The target is a bacterial protein annotated as a radical SAM protein. Its binding site is built around two β-strands, with the loops and helices that flank them.

Target sequence: MTHSLHREGNLESLERDYVLFIYPARGFNYKGSAPKVRHLVELLYQAGPVNMIPTSLRRNMYSGVTNEEILESITVEGTRVYSVFNDREKLKQALILLKEADEGISIMVSGITDRVRELTAELGINPHMINLSLGIHGRTDRLAPADIRQFTTMCGHGVVSPHLVKDMLRRVKTGKVSAWDGSVLLAEPCTCGIFNPCRSAELLREKSPLYTVDRW

Starting design, a 67-residue minibinder: EPIMTSIFALDLNGKYKPKKKKIFEFLVSPYASADDLDDVKKVSAKIEGDDIDDLIDLAEKLIDLFQ

A model of the two together, with the target as the first chain:
Amino acid sequence: MTHSLHREGNLESLERDYVLFIYPARGFNYKGSAPKVRHLVELLYQAGPVNMIPTSLRRNMYSGVTNEEILESITVEGTRVYSVFNDREKLKQALILLKEADEGISIMVSGITDRVRELTAELGINPHMINLSLGIHGRTDRLAPADIRQFTTMCGHGVVSPHLVKDMLRRVKTGKVSAWDGSVLLAEPCTCGIFNPCRSAELLREKSPLYTVDRW
Amino acid sequence: EPIMTSIFALDLNGKYKPKKKKIFEFLVSPYASADDLDDVKKVSAKIEGDDIDDLIDLAEKLIDLFQ
Repeated sequence: MTHSLHREGNLESLERDYVLFIYPARGFNYKGSAPKVRHLVELLYQAGPVNMIPTSLRRNMYSGVTNEEILESITVEGTRVYSVFNDREKLKQALILLKEADEGISIMVSGITDRVRELTAELGINPHMINLSLGIHGRTDRLAPADIRQFTTMCGHGVVSPHLVKDMLRRVKTGKVSAWDGSVLLAEPCTCGIFNPCRSAELLREKSPLYTVDRW
Repeated sequence: EPIMTSIFALDLNGKYKPKKKKIFEFLVSPYASADDLDDVKKVSAKIEGDDIDDLIDLAEKLIDLFQ
């Protein structure tokens, strides 16, 4: 589940960026999981994720799909759901609801290591596995600048291109697109639903006034 | 300075009880050398323990070795 792991940013920005996975585990809780996963998705709607999609669809929350279509798509055992929270208290509420439902389906949460650890400790939840990001390595000087990577790393599949981000920065700067509409456009290529358009809009508002055309 | 992020796998009510795993993962740019990959493998092999706090503290020290 590494495509959510290596998100880049400063502390203030990343504190509003959590991914929650409903993730049935083969050999443990895969059998009979589809109706359980549907129930958990209904509970996630109560907590208010800012993006969500099951692996049964190649879309995101902003693609015109209805909540009913999302729930109806969850028919196969082992269907996973990816969701994004921009608020620690909404993520906490989601975990409480999922814990109270007690369906026995595996859950994963990604975010700032210390913030997630603190939250799970508050809830009395002990993790059984942790994947820690040790960052991005190699010839990082050949990658897009760090300011651009704060957007592109919100999808670990690499489908949010640096060129699309630069275009949105320019269009927001010139008033042709709002920060929110620009973020929905940036989220569109990420069909796994882990792009955070709320965090993206904050980044566009912050960075677009300072953006100048550059060369990579 | 990079902020350390993680994926936590949770058994919300203790019903699942899988074997615990400690996994450290790196994202390597397409221009990485073979030496960079070797360092990643060495780090992964040296991080053991049952206490997640100790593993996090060790990982923070190891990140400095790659900077």

All structures and outcomes here were computed with a predictive model, not measured, and real binding may differ.

At the start, the binder's first strand paired with target I107–G111 on one side and H128–S133 on the other. Its second strand ran along target H128–H137, and its helix lay over target T113, R117 and I130. Each variant was compared with the parent sequence, meaning the best design up to that point. Residues belong to the binder unless marked as the target's.

The loop substitution K20→R left the predicted chance of binding about the same. Arginine rested against target H128, which lysine had only grazed, but Y16 lost contact with that histidine. The parent sequence was kept.

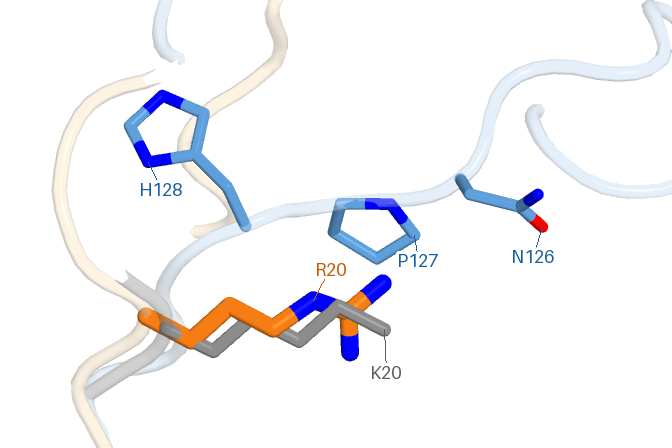
K20→R beside target N126, P127 and H128, with the old side chain in gray, the new one in orange and target residues in blue. Each close-up shows one of several predicted models, with close polar atoms joined by dashes; only those that persist from model to model count as bonds in the text.

D11→V, just past the first strand, made the design less likely to bind, by the model. Aspartate had only brushed target I125, N126 and H128, and the variant could not be placed reliably, so the contacts do not explain the loss.

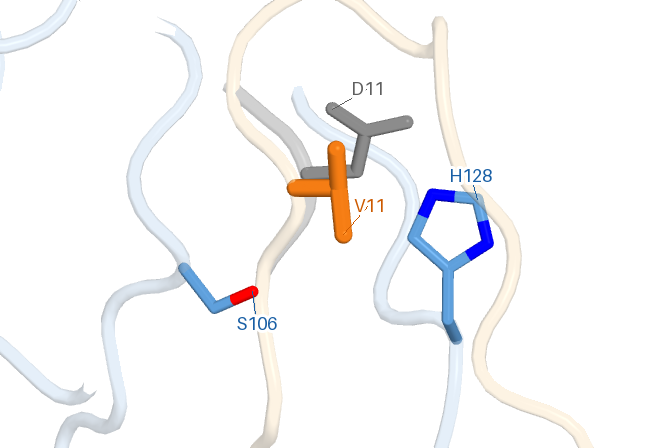
D11→V with target S106 and H128.

With N13→Q in the same loop, modelled binding was about as likely as before. Glutamine still lay against target D102 and hydrogen-bonded to the backbone of target K99, trading asparagine's bonds to those two side chains for one to the backbone of target L98.

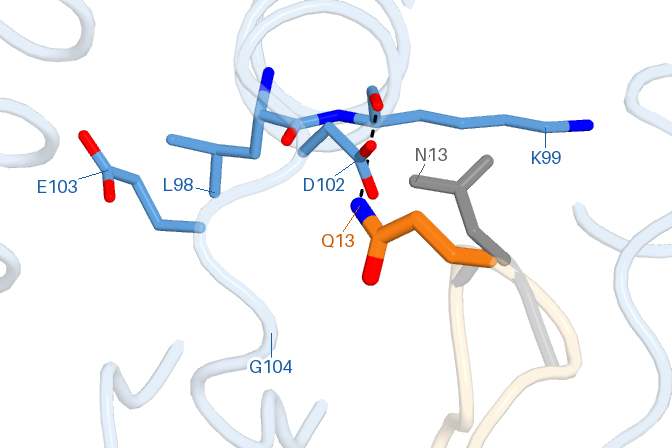
N13→Q near target L98, K99 and D102.

A variant combining F8→G, L12→F, Y16→N and I52→R was predicted to be less likely to bind. In the parent sequence, F8 and I52 shared target P127 and I130, L12 sat among target L98, I107 and I125, and Y16 met target F28. The variant had no dependable pose. Disrupted hydrophobic packing is a plausible cause, but no single substitution can be blamed.

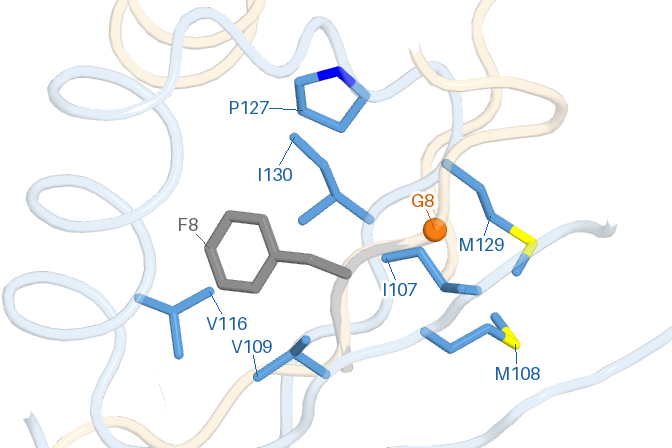
F8→G among target V109, V116, P127 and I130.

I23→V, in the second strand, made little difference to the prediction. The smaller valine lost contact with target N131 and a backbone hydrogen bond to target I130, but stayed paired with target L132.

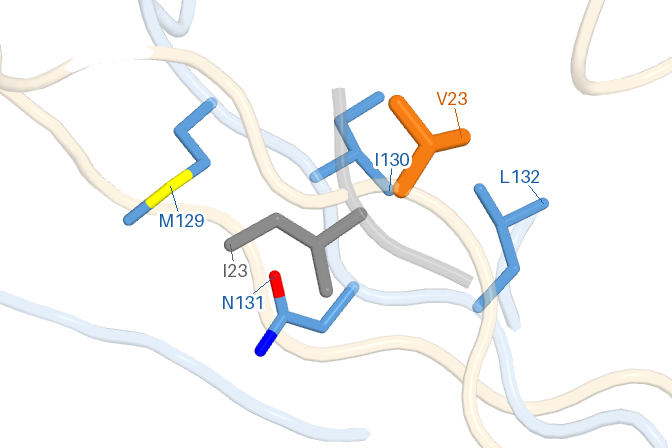
I23→V alongside target M129 to L132.

The model found K19→R neither more nor less likely to bind. Both positively charged side chains sat in a loop at the rim of the interface, scarcely reaching target H128.

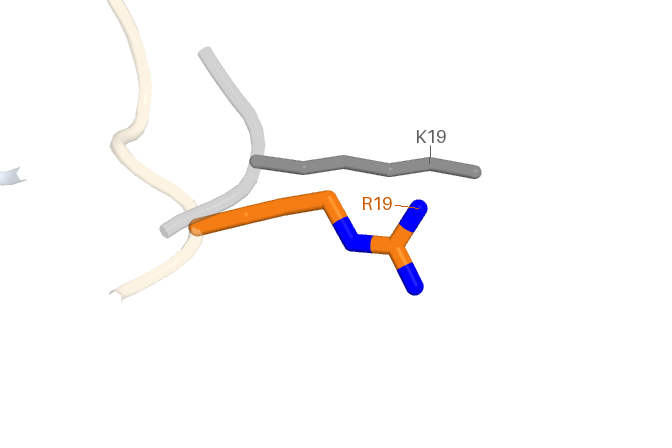
K19→R, with no target residue close enough to draw.

Together, I3→V and M4→F left the computed likelihood of binding essentially unchanged. In this N-terminal segment, valine kept isoleucine's contacts with target N10, L11, L14 and I112. Phenylalanine lost methionine's packing on target T113 and L132 but preserved the backbone hydrogen bonds to the threonine.

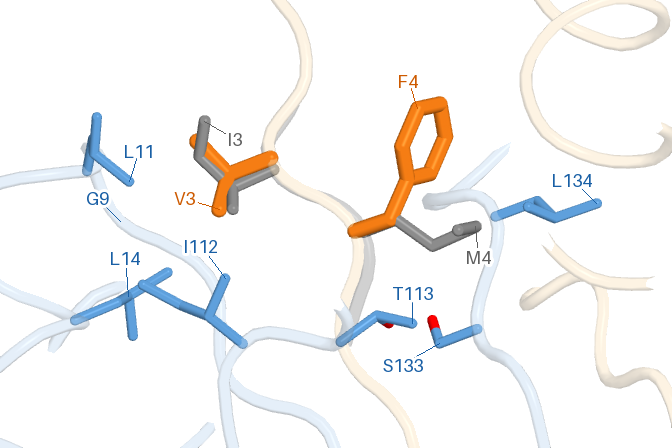
I3→V and M4→F near target L11, L14, I112 and T113.

Y31→D, in the loop after the second strand, made the design far more likely to bind, by the model. Tyrosine had leaned on target R139 and R142, whereas aspartate only skimmed target I136 and L143. The binder shifted, gaining backbone hydrogen bonds from D11 to target N126 and from D39 to target R139, while K21 and I23 lost some contacts. An acidic residue may suit this arginine-bearing edge, but D31 formed no salt bridge, so the benefit may have been indirect. This variant became the parent sequence.

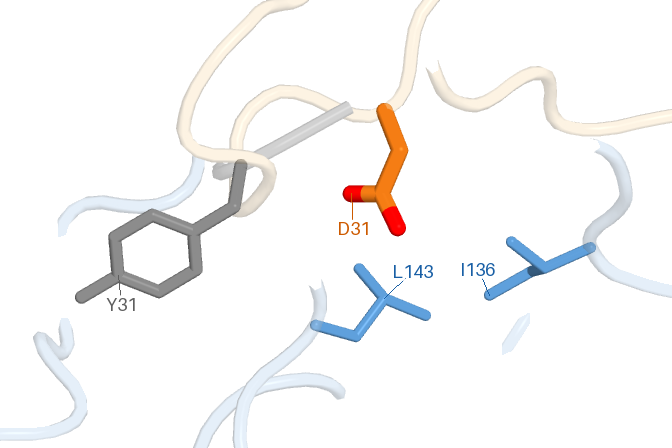
Y31→D near target I136 and L143, with the old binder laid onto the new pose.

Predicted binding became far less likely with M4→F, F8→R, K41→R and I56→V. The first strand appeared to slip by one residue: I3 took over the bonds from position 4 to target T113, and R8 lay against target M108, H128 and M129, away from phenylalanine's site at target V116, P127 and I130. Positions 41 and 56 lost their hold on the target. That largely nonpolar site probably disfavors a charge, though F8→R was not tested alone.

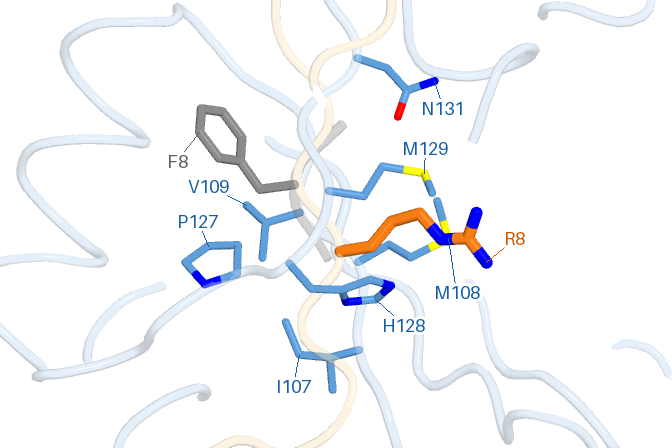
F8→R with target M108, V109, H128 and M129.

The set S6→A, F24→L, V43→I and I56→L was also much less likely to bind in the model. Alanine lost serine's hydrogen bonds to target T113, I43 gave up valine's pairing with target L134 and G135, and L56 drew back from target R117 and I130. L24 gained packing against target L132 and L134 in the shifted pose, apparently too little to compensate.

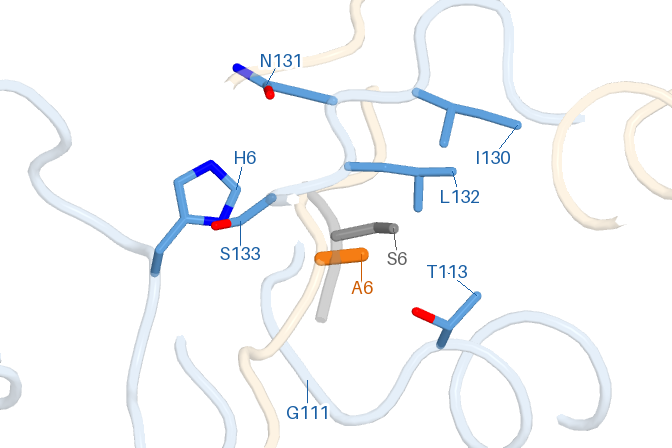
S6→A near target H6, G111, T113 and L132.

On its own, S6→A sharply lowered the predicted likelihood of binding. Alanine kept the first strand's backbone pairing with target G111, but the hydrogen bonds to target T113 disappeared and the binder moved. Since the two side chains differ only by a hydroxyl, that group probably helped anchor the strand.

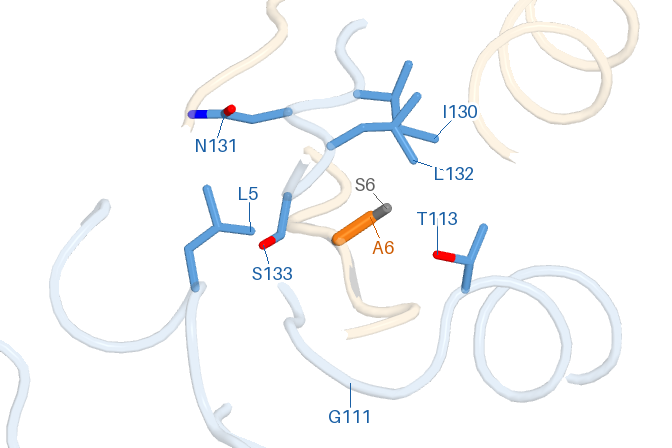
S6→A with target G111, T113, I130 and L132.

P2→R with L27→Y gave a design more likely to bind, by the model. Proline had made no lasting contact, while arginine hydrogen-bonded to target S133 and lay against target G135. L27 had only grazed target N131, and tyrosine found no steady partner. The contacts point to R2, although neither substitution was isolated. Both were carried forward.

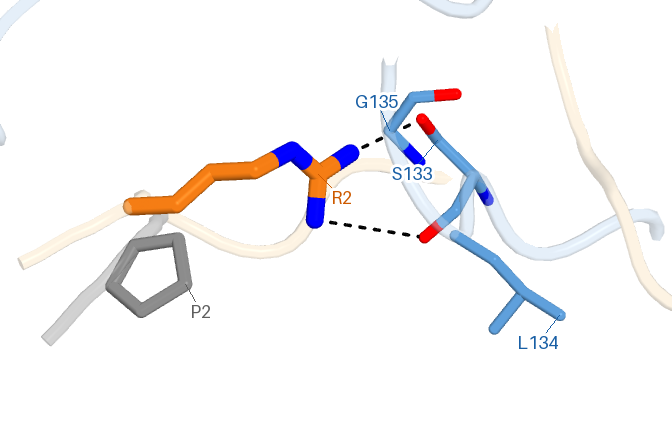
P2→R beside target S133, L134 and G135.

Pairing S6→I with N13→K made computed binding far less likely. Isoleucine added packing against target I130 and L132 but could not replace serine's hydrogen bond to target T113. Lysine lost asparagine's bonds to target K99 and D102, and R2 let go of target S133. The result fits a need for the hydroxyl at position 6, though lysine may have contributed.

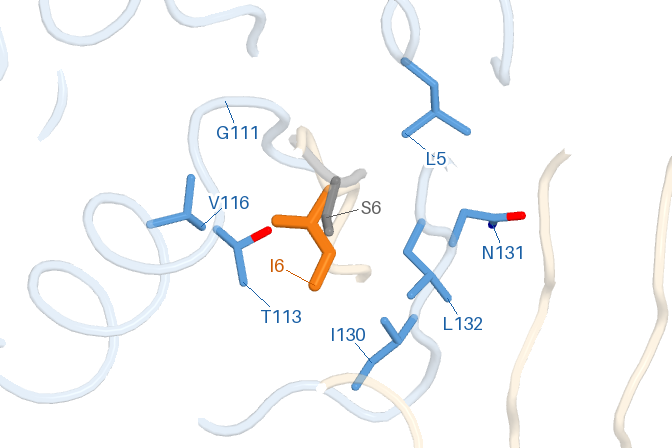
S6→I among target G111, T113, I130 and L132.

In the helix, I63→D had no clear effect on the modelled chance of binding. Isoleucine's packing against target L132 gave way to a glancing contact, while M4 picked up that same leucine. The substitution was not retained at this step.

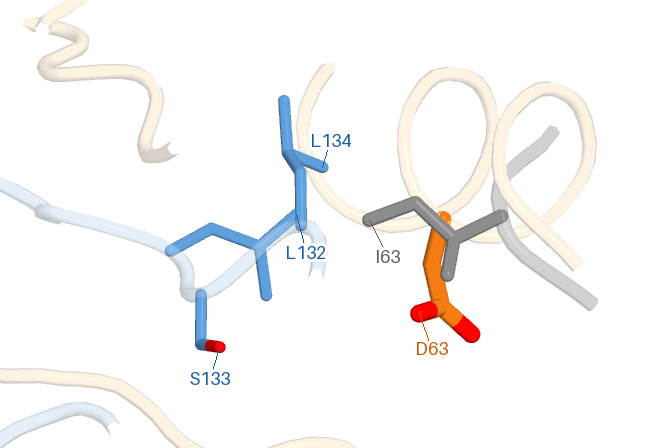
I63→D near target L132, S133 and L134.

The model judged a variant with the loop substitutions Y16→K and D39→L less likely to bind. Lysine lost most of the aromatic ring's contact with target F28 and H128. Leucine kept the backbone bond to target R139 but, being uncharged, lost the salt bridge to target R142. Either loss could account for the result.

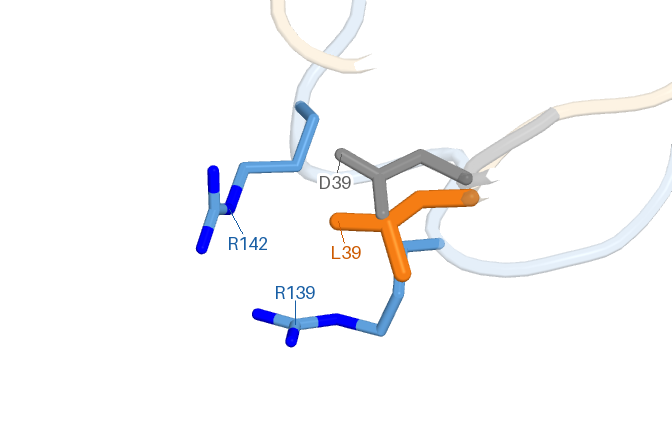
D39→L with target R139 and R142.

After K42→N, in the third strand, the prediction hardly moved. Asparagine still touched target H6, and lysine's hydrogen bond to the backbone of target G156 seemed dispensable.

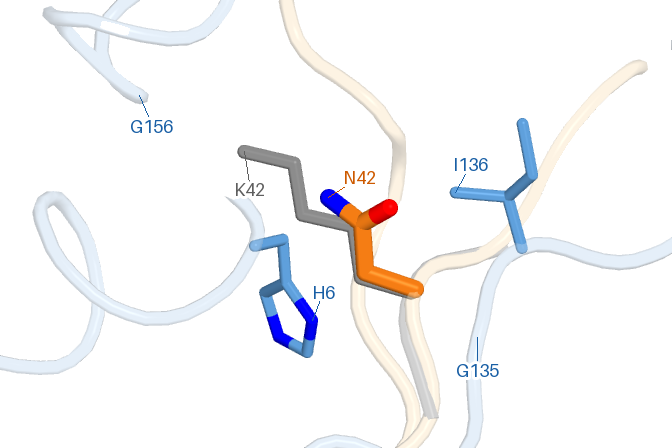
K42→N near target H6 and G156.

V40→F reduced the expected likelihood of binding. Valine had nestled against target I136 and L143, and the larger ring also reached target R139, T140 and R142. The extra contacts do not explain the decline, though the ring may have been too bulky for this loop position.

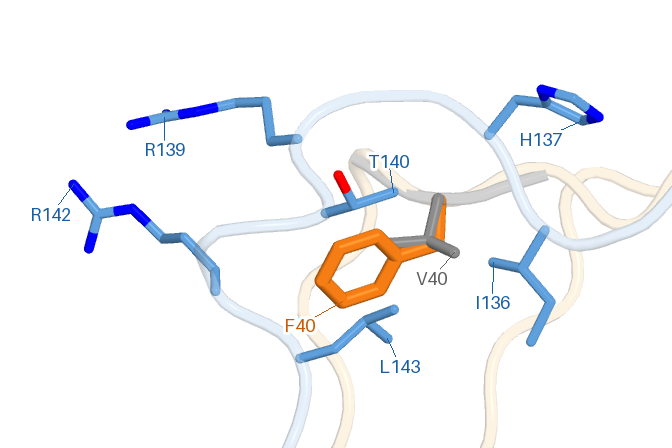
V40→F among target I136, R139, T140, R142 and L143.

With K22→L, F26→I, S29→A and I63→D, the design was more likely to bind, by the model. As the pose shifted, two previously unengaged positions met the target: L22 packed against target I130, and A29 formed backbone hydrogen bonds with target H137 and R139. I26 kept phenylalanine's contact with target L134, while D63 again loosened contact with target L132. Because I63→D alone had been neutral, the gain probably involved the other substitutions, perhaps by seating the second strand and its following loop more closely. All four were kept.

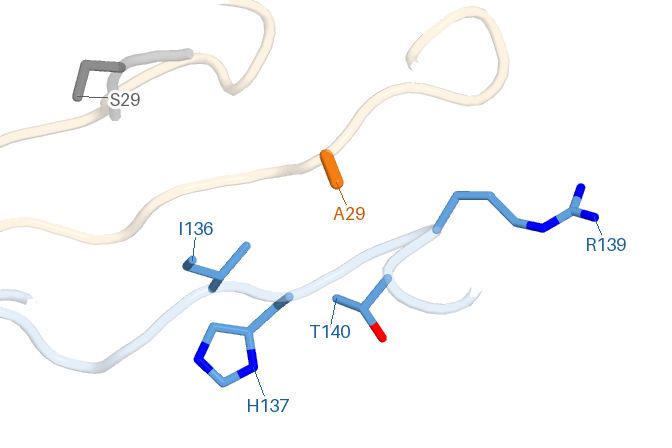
S29→A near target H137, R139 and T140, with the old binder laid onto the new pose.

That variant was the best overall, and was predicted to be far more likely to bind than the starting design. It carried P2→R, K22→L, F26→I, L27→Y, S29→A, Y31→D and I63→D.

Final sequence: ERIMTSIFALDLNGKYKPKKKLIFEIYVAPDASADDLDDVKKVSAKIEGDDIDDLIDLAEKLDDLFQ

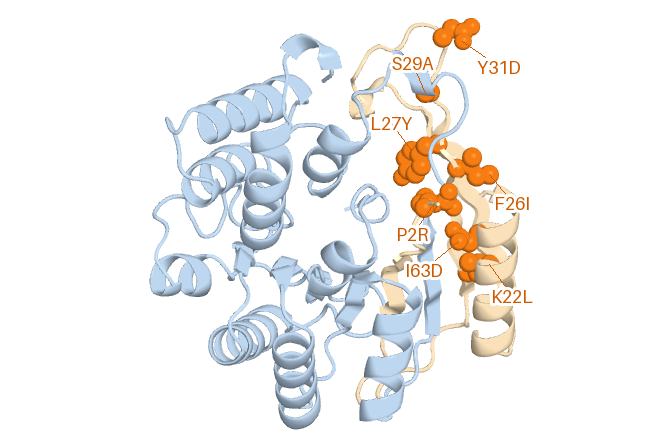
The final complex, with the target in pale blue, the binder in pale orange and side chains that differ from the start as orange spheres.

For this target, the predictions favor a binder that pairs its first strand between the two target strands and runs its second along target H128–H137. The clearest side-chain preference is serine at position 6, small and able to hydrogen-bond to target T113. Hydrophobic F8, L10 and L12 cover the patch running from target V116 and P127 to L98, while N13 and Y16 supply polar and aromatic contacts near target D102 and F28. Support for those positions comes mainly from contacts and combined substitutions.

At the edges, the predictions strongly favor aspartate over tyrosine at position 31, and also prefer aspartate to valine at 11 and valine to phenylalanine at 40. R2, L22, I26, Y27 and A29 were favored only in combinations. Positions 3, 4, 19, 20, 23, 42 and 63 tolerated replacement, as did 13 with glutamine. The changes to avoid are a nonpolar side chain at position 6, added bulk at 40 and, less certainly, glycine or a charge at 8, or losing Y16 and D39 together.